# Editing a nanobody against PilH

The target is the twitching motility two-component system response regulator PilH, from Pseudomonadota.

Target sequence: MSKKILVVDDDPVQQQHISNLLSSVDAELILAANGQQGVTKALEELPDLILMDVVMPEVDGFAACRQITSMAETRNIPVVIVSSKNQEADKVWAQLQGAKAMIAKPFADQELLARVNEFL

Starting nanobody, numbered sequentially along the chain: QVQLVESGGGLVQAGGSLRLSCAASGIILSLFSMAWYRQDPGKQRALVARIMTEDYIYYDDSVKGRFTISRDNAKNTVHLQMNSLKPEDTAVYYCNALDVDTGEEYWGQGTQVTVSS

All structures and binding outcomes here are computed estimates, and none has been measured.

## R50→H/G103→I

The binder's R50, in CDR2, lies against target M71, while G103 in CDR3 grazes target S70. The predicted interaction is far weaker than that of the start, which remains the working design. The candidate has no reliable placement on PilH. Histidine may lack the reach to cover the methionine, though either edit could be responsible.

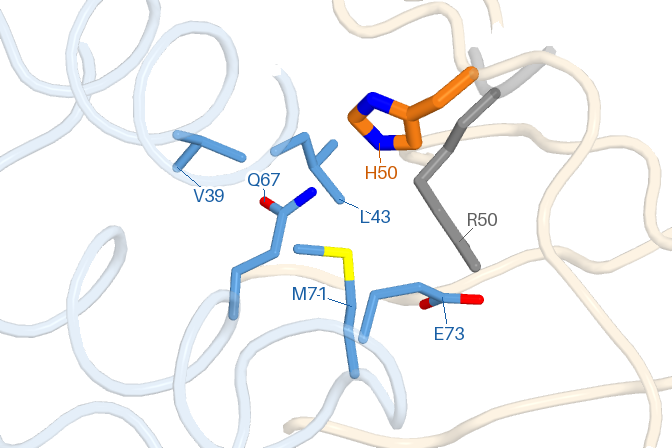
R50→H, with the old side chain gray, the new one orange, and target residues including L43, M71 and E73 blue. Each close-up shows one of several predicted models, with close polar atoms joined by dashes; the text follows the consensus of the predictions, so the two can differ.

## R50→E/L98→S/T102→L/G103→H

Binder R50 and L98 share target M71, and L98 also meets target S70. G103 only brushes that serine, and T102 has no steady partner. With these edits, the modelled hold loosens sharply, leaving no dependable pose. Serine probably strips nonpolar cover from the methionine, and glutamate may be repelled by target E73.

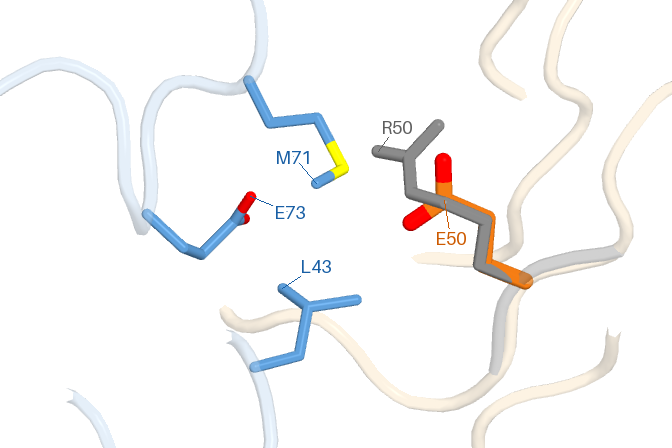
R50→E, overlaid on the working design's pose beside target L43, M71 and E73.

## T53→I/E105→Y

Both binder residues are marginal contacts: T53 in CDR2 skims target Q67, and E105 in CDR3 skims target R75. Predicted affinity is roughly maintained, and neither edit is kept. I53 still hardly reaches the glutamine. Y105 rests on target A72 and hydrogen-bonds to its backbone, and the contacts do not explain why this brings no net gain.

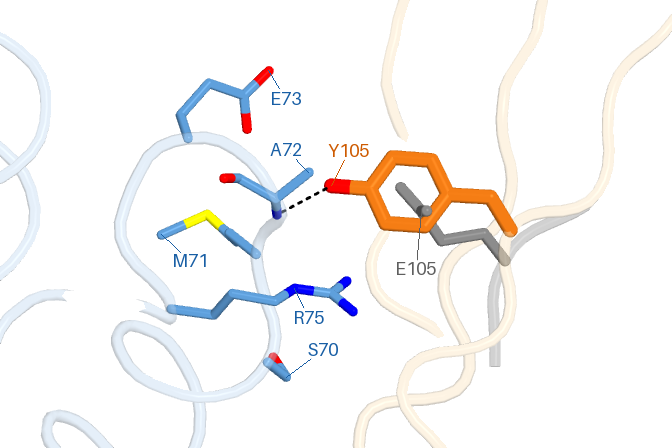
E105→Y beside target A72, E73 and R75.

## I57→V/L98→P/G103→F/E105→L

Binder I57, G103 and E105 lightly touch target T40, S70 and R75 respectively, whereas L98 sits against target S70 and M71. The computed interaction loses much of its strength, and no convincing complex forms. I suspect proline, which could distort the base of CDR3, but its effect is not isolated.

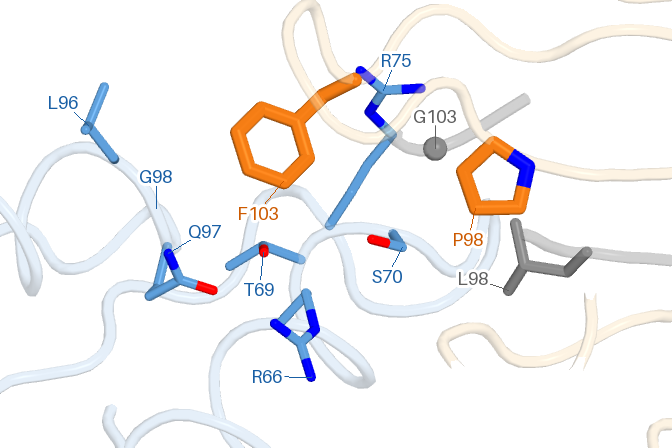
G103→F and L98→P near target R66, T69 and S70.

## S33→N/M52→S/L98→Y/V100→F

Binder S33, in CDR1, has no consistent contact. M52 leans on target V39, L98 covers target S70 and M71, and V100 makes a backbone hydrogen bond to target R66. The predicted grip slackens greatly, and the binder's position becomes uncertain. Shrinking one nonpolar side chain while enlarging others plausibly spoils the fit against the target's helices.

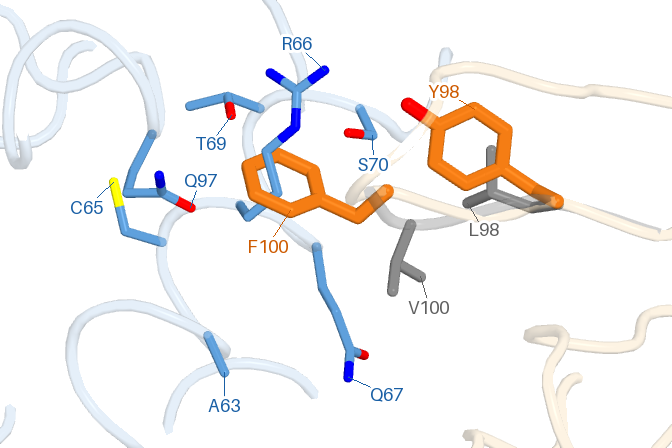
V100→F and L98→Y, superposed on the working design's pose near target R66, Q67 and S70.

## R50→Q/T53→G/Y58→F/D101→S

Binder R50 and Y58 rest on target M71 and L43, while T53 and D101 just reach target Q67 and R66. Expected affinity falls steeply, so the start is still the working design. There is no trustworthy pose to inspect, although another loss involving R50 suggests that its long side chain matters.

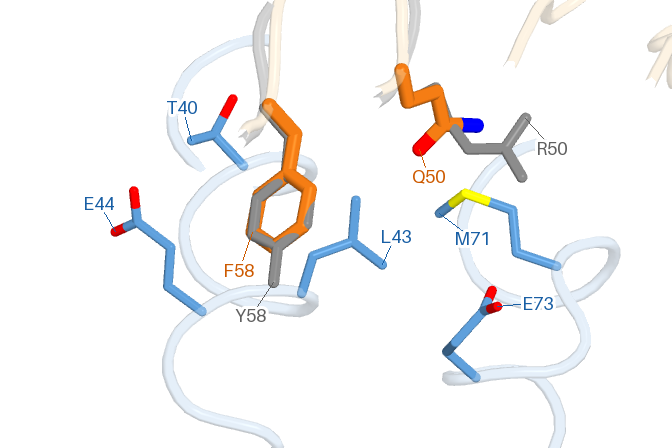
Y58→F and R50→Q, laid onto the working design's pose by target L43, E44 and M71.

## G103→K/E105→Y

In the binder's CDR3, G103 and E105 make only glancing contact with target S70 and R75. The predicted interaction gains a great deal of strength, and this candidate becomes the working design.

K103 lies along target S70 and R75, hydrogen-bonds to the backbone of target T69, and uses its own backbone to bond to R75. Y105 again settles on target A72 and bonds to its backbone. Elsewhere, binder Y56 gains a hydrogen bond to the backbone of target D60, and Y58 picks up target T40. The longer side chains probably let CDR3 grasp the helix end and the following loop. Since E105→Y brought no gain alongside T53→I, lysine looks important, but it may need the tyrosine.

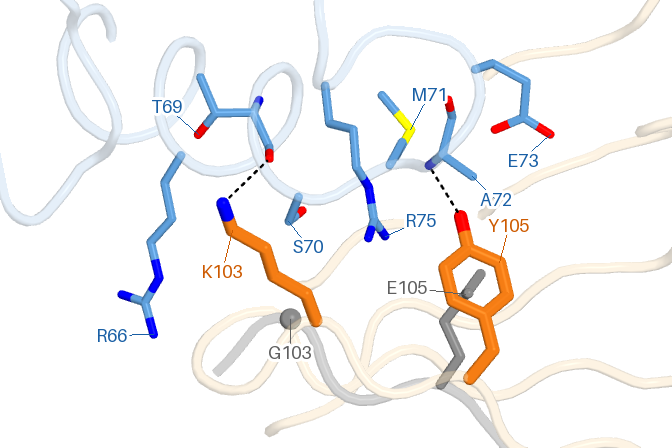
G103→K and E105→Y with target T69, S70, A72 and R75.

## T53→I/E54→G/Y56→T/I57→Y

In the working design's CDR2, T53 and E54 now hydrogen-bond to target Q67, and E54 touches target A63. Y56 spreads across target G35, Q36, V39 and A64 and bonds to target D60, while the I57 backbone bonds to target Q36. With these edits, the modelled hold tightens, and all four are carried forward.

I53 nestles against target V59, A63 and Q67, making a backbone hydrogen bond to the last. T56 retains only target Q36, and G54 and Y57 make faint contact. Binder S33 gains a hydrogen bond to target Q67, and M52 extends onto target T40 and L43. Y58 leaves target T40, and binder D61 no longer sits near the like charge of target E44. Better nonpolar packing and less repulsion may outweigh the lost hydrogen bonds, though no single edit can take the credit.

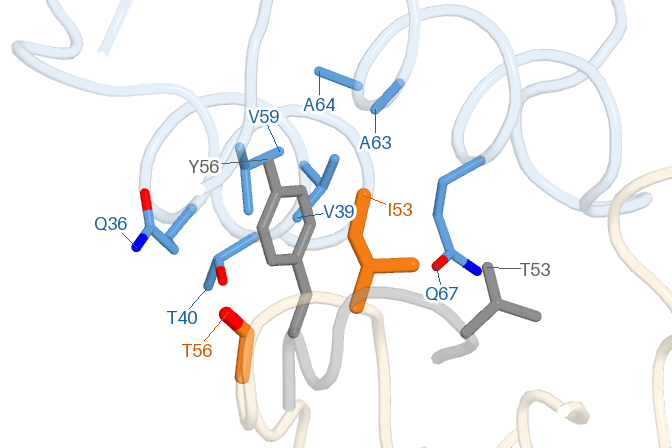
Y56→T and T53→I among target Q36, V59, A63 and Q67.

## Y58→H/V100→T

Binder Y58 lies across target L43 and E44, and V100 meets target S70. Computed affinity worsens greatly, with no well-defined pose, and the edits are dropped. Both make a packing side chain more polar, which suggests that at least one site needs nonpolar surface.

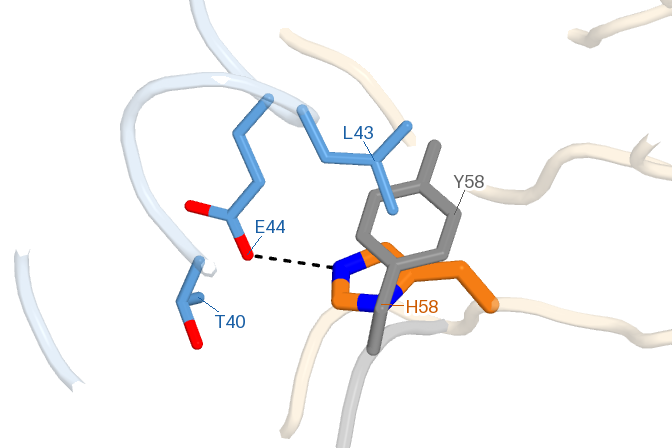
Y58→H beside target T40, L43 and E44.

## M52→S/L98→H

Binder M52 is now surrounded by target V39, T40, L43, Q67 and M71, with L98 also covering target M71 and S70. The candidate's predicted interaction is much weaker than the working design's, and its placement is unresolved. Serine would probably leave this largely hydrophobic patch unfilled, and histidine may substitute poorly for leucine.

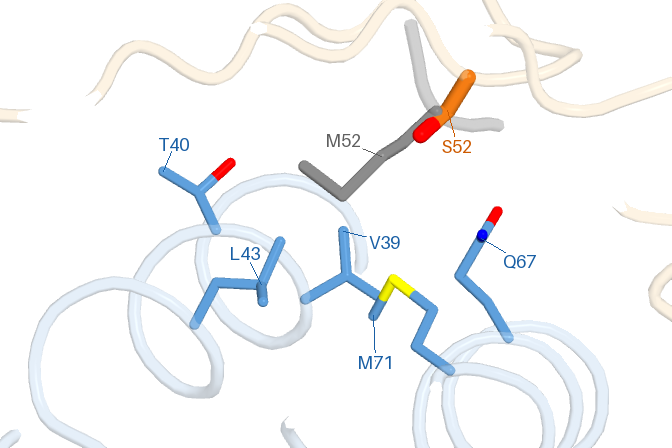
M52→S, overlaid on the working design's pose among target V39, L43 and M71.

## G54→S/D101→N

Binder G54 grazes target Q36 and V59, and D101 now forms a salt bridge with target R66. The expected hold loosens drastically, and no credible pose emerges. Small as these edits are, asparagine removes the charge that pairs with arginine, and serine may restrict a turn that glycine allows. Either could account for the loss.

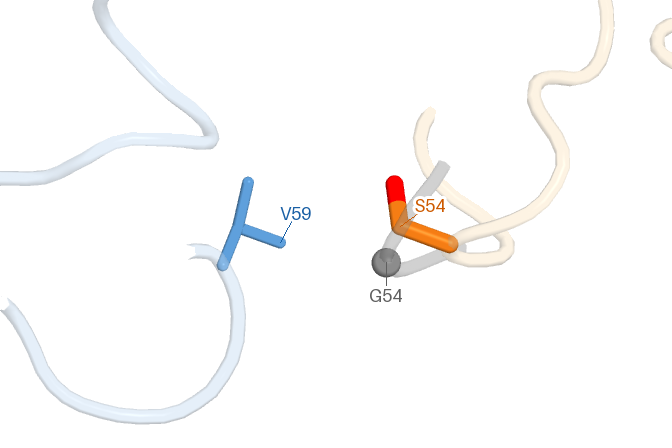
G54→S, placed on the working design's pose near target V59.

## S33→P/I53→M/T56→K/Y58→L

Binder S33 and I53 both bond to target Q67, and I53 also contacts target V59 and A63. T56 touches target Q36, and Y58 covers target L43 and E44. Predicted affinity drops heavily, without a settled binding mode. Proline cannot donate serine's hydrogen bond, and the other edits reshape CDR2, so several causes are plausible.

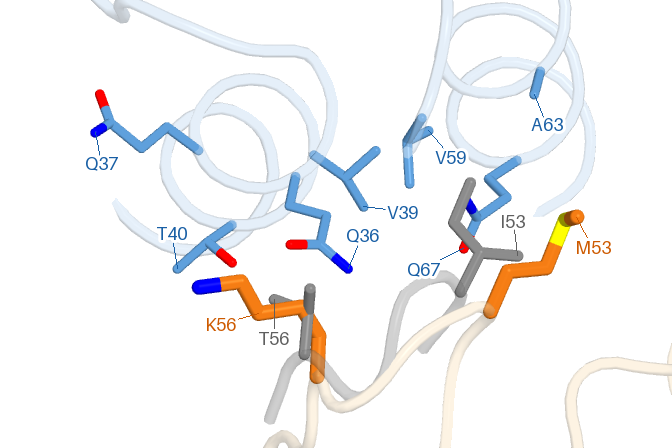
I53→M and T56→K with target Q36, V59 and Q67.

## Y57→I/V100→F

Binder Y57, which brushes target T40, returns to its starting identity, while V100, against target S70, becomes aromatic. The modelled interaction loses strength, and the working design stands.

I57 has no steady contact. F100 lies on target Q67 and S70 and makes a backbone hydrogen bond to the serine. However, binder S33 loses its bond to Q67, M52 leaves target T40, and I53 leaves target V59. The bulky ring may gain its contacts by displacing its neighbours, although the reversion could also contribute.

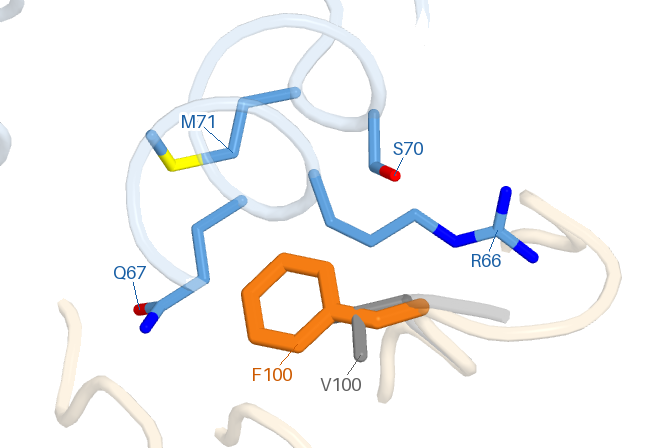
V100→F beside target R66, Q67, S70 and M71.

## T56→V/Y58→S/K103→D/Y105→H

Binder T56 contacts target Q36, and Y58 contacts target L43 and E44. In the working design, K103 now simply rests on target S70, while Y105 keeps its bond to the backbone of target A72. The computed grip becomes far looser, with no reliable pose. Shorter side chains at 58, 103 and 105 may no longer reach their partners.

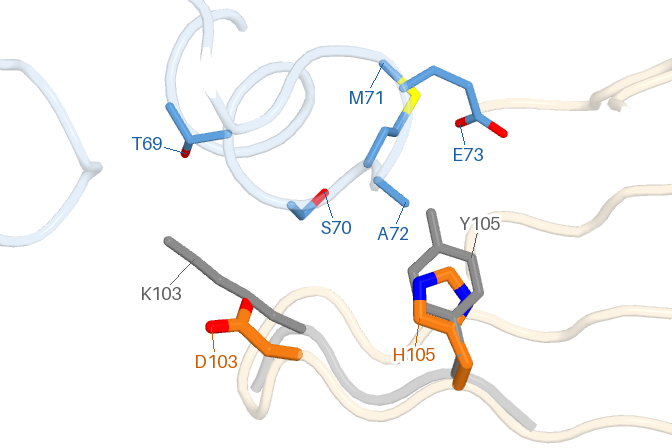
K103→D and Y105→H, superposed on the working design's pose by target S70, A72 and E73.

## R50→L/M52→Y

Both binder residues touch target M71, and M52 also fits among target V39, T40, L43 and Q67. Expected affinity is far worse, and the complex is poorly defined. A rigid tyrosine may not fit where flexible methionine does, and leucine lacks arginine's length and charge.

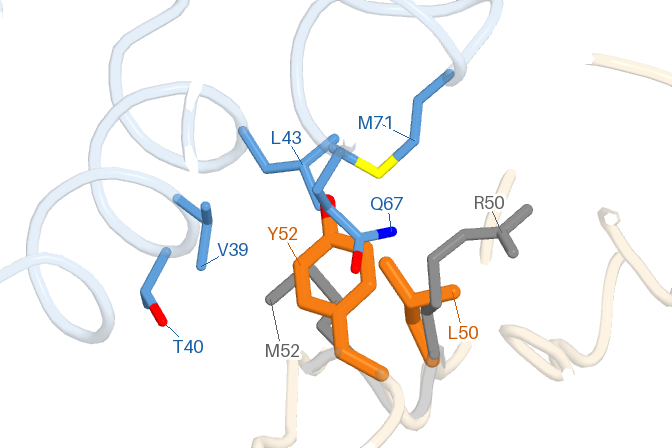
M52→Y and R50→L, laid onto the working design's pose among target V39, L43 and M71.

## L98→Q/D101→E

Binder L98 covers target S70 and M71, and D101 pairs with target R66. The predicted interaction weakens severely, leaving no clear pose, and the working design is retained. Glutamine brings polarity to a nonpolar contact, while glutamate keeps the charge but may misalign the salt bridge.

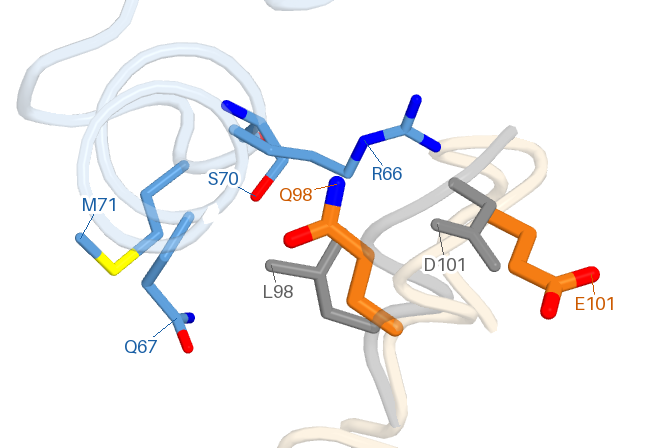
L98→Q and D101→E, overlaid on the working design's pose near target R66, S70 and M71.

## The final design and what PilH asks of a binder

The best design carries T53→I/E54→G/Y56→T/I57→Y/G103→K/E105→Y. Its interface is confidently modelled, and it is predicted to bind far better than the start.

Final sequence: QVQLVESGGGLVQAGGSLRLSCAASGIILSLFSMAWYRQDPGKQRALVARIMIGDTYYYDDSVKGRFTISRDNAKNTVHLQMNSLKPEDTAVYYCNALDVDTKEYYWGQGTQVTVSS

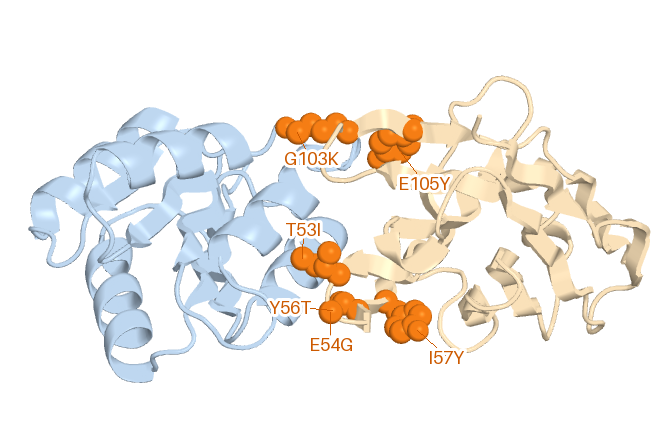
The whole final complex, with the target pale blue, the binder pale orange, and side chains that differ from the start as orange spheres.

The predictions favor well-fitted nonpolar cover over target V39, L43, V59 and M71. On the binder, that means flexible M52, aliphatic I53 and L98, aromatic Y58 and the long side chain of R50, with compact V100 against target S70. They also favor reach in CDR3, where K103 and Y105 together engage target S70 and the backbone of A72.

Polar pairs complete the interface: binder S33 with target Q67, and binder D101 with target R66. In the framework, Y37 bonds to target E73, L47 lies on target L43 and E73, and K64 pairs with target E44, though no edit tests these.

The models argue against replacing binder R50, M52, Y58 or L98, adding bulk or polarity at V100, or altering D101. Every candidate that does so is predicted to bind worse, but each carries several edits, so these warnings are firmer for the combinations than for any single position.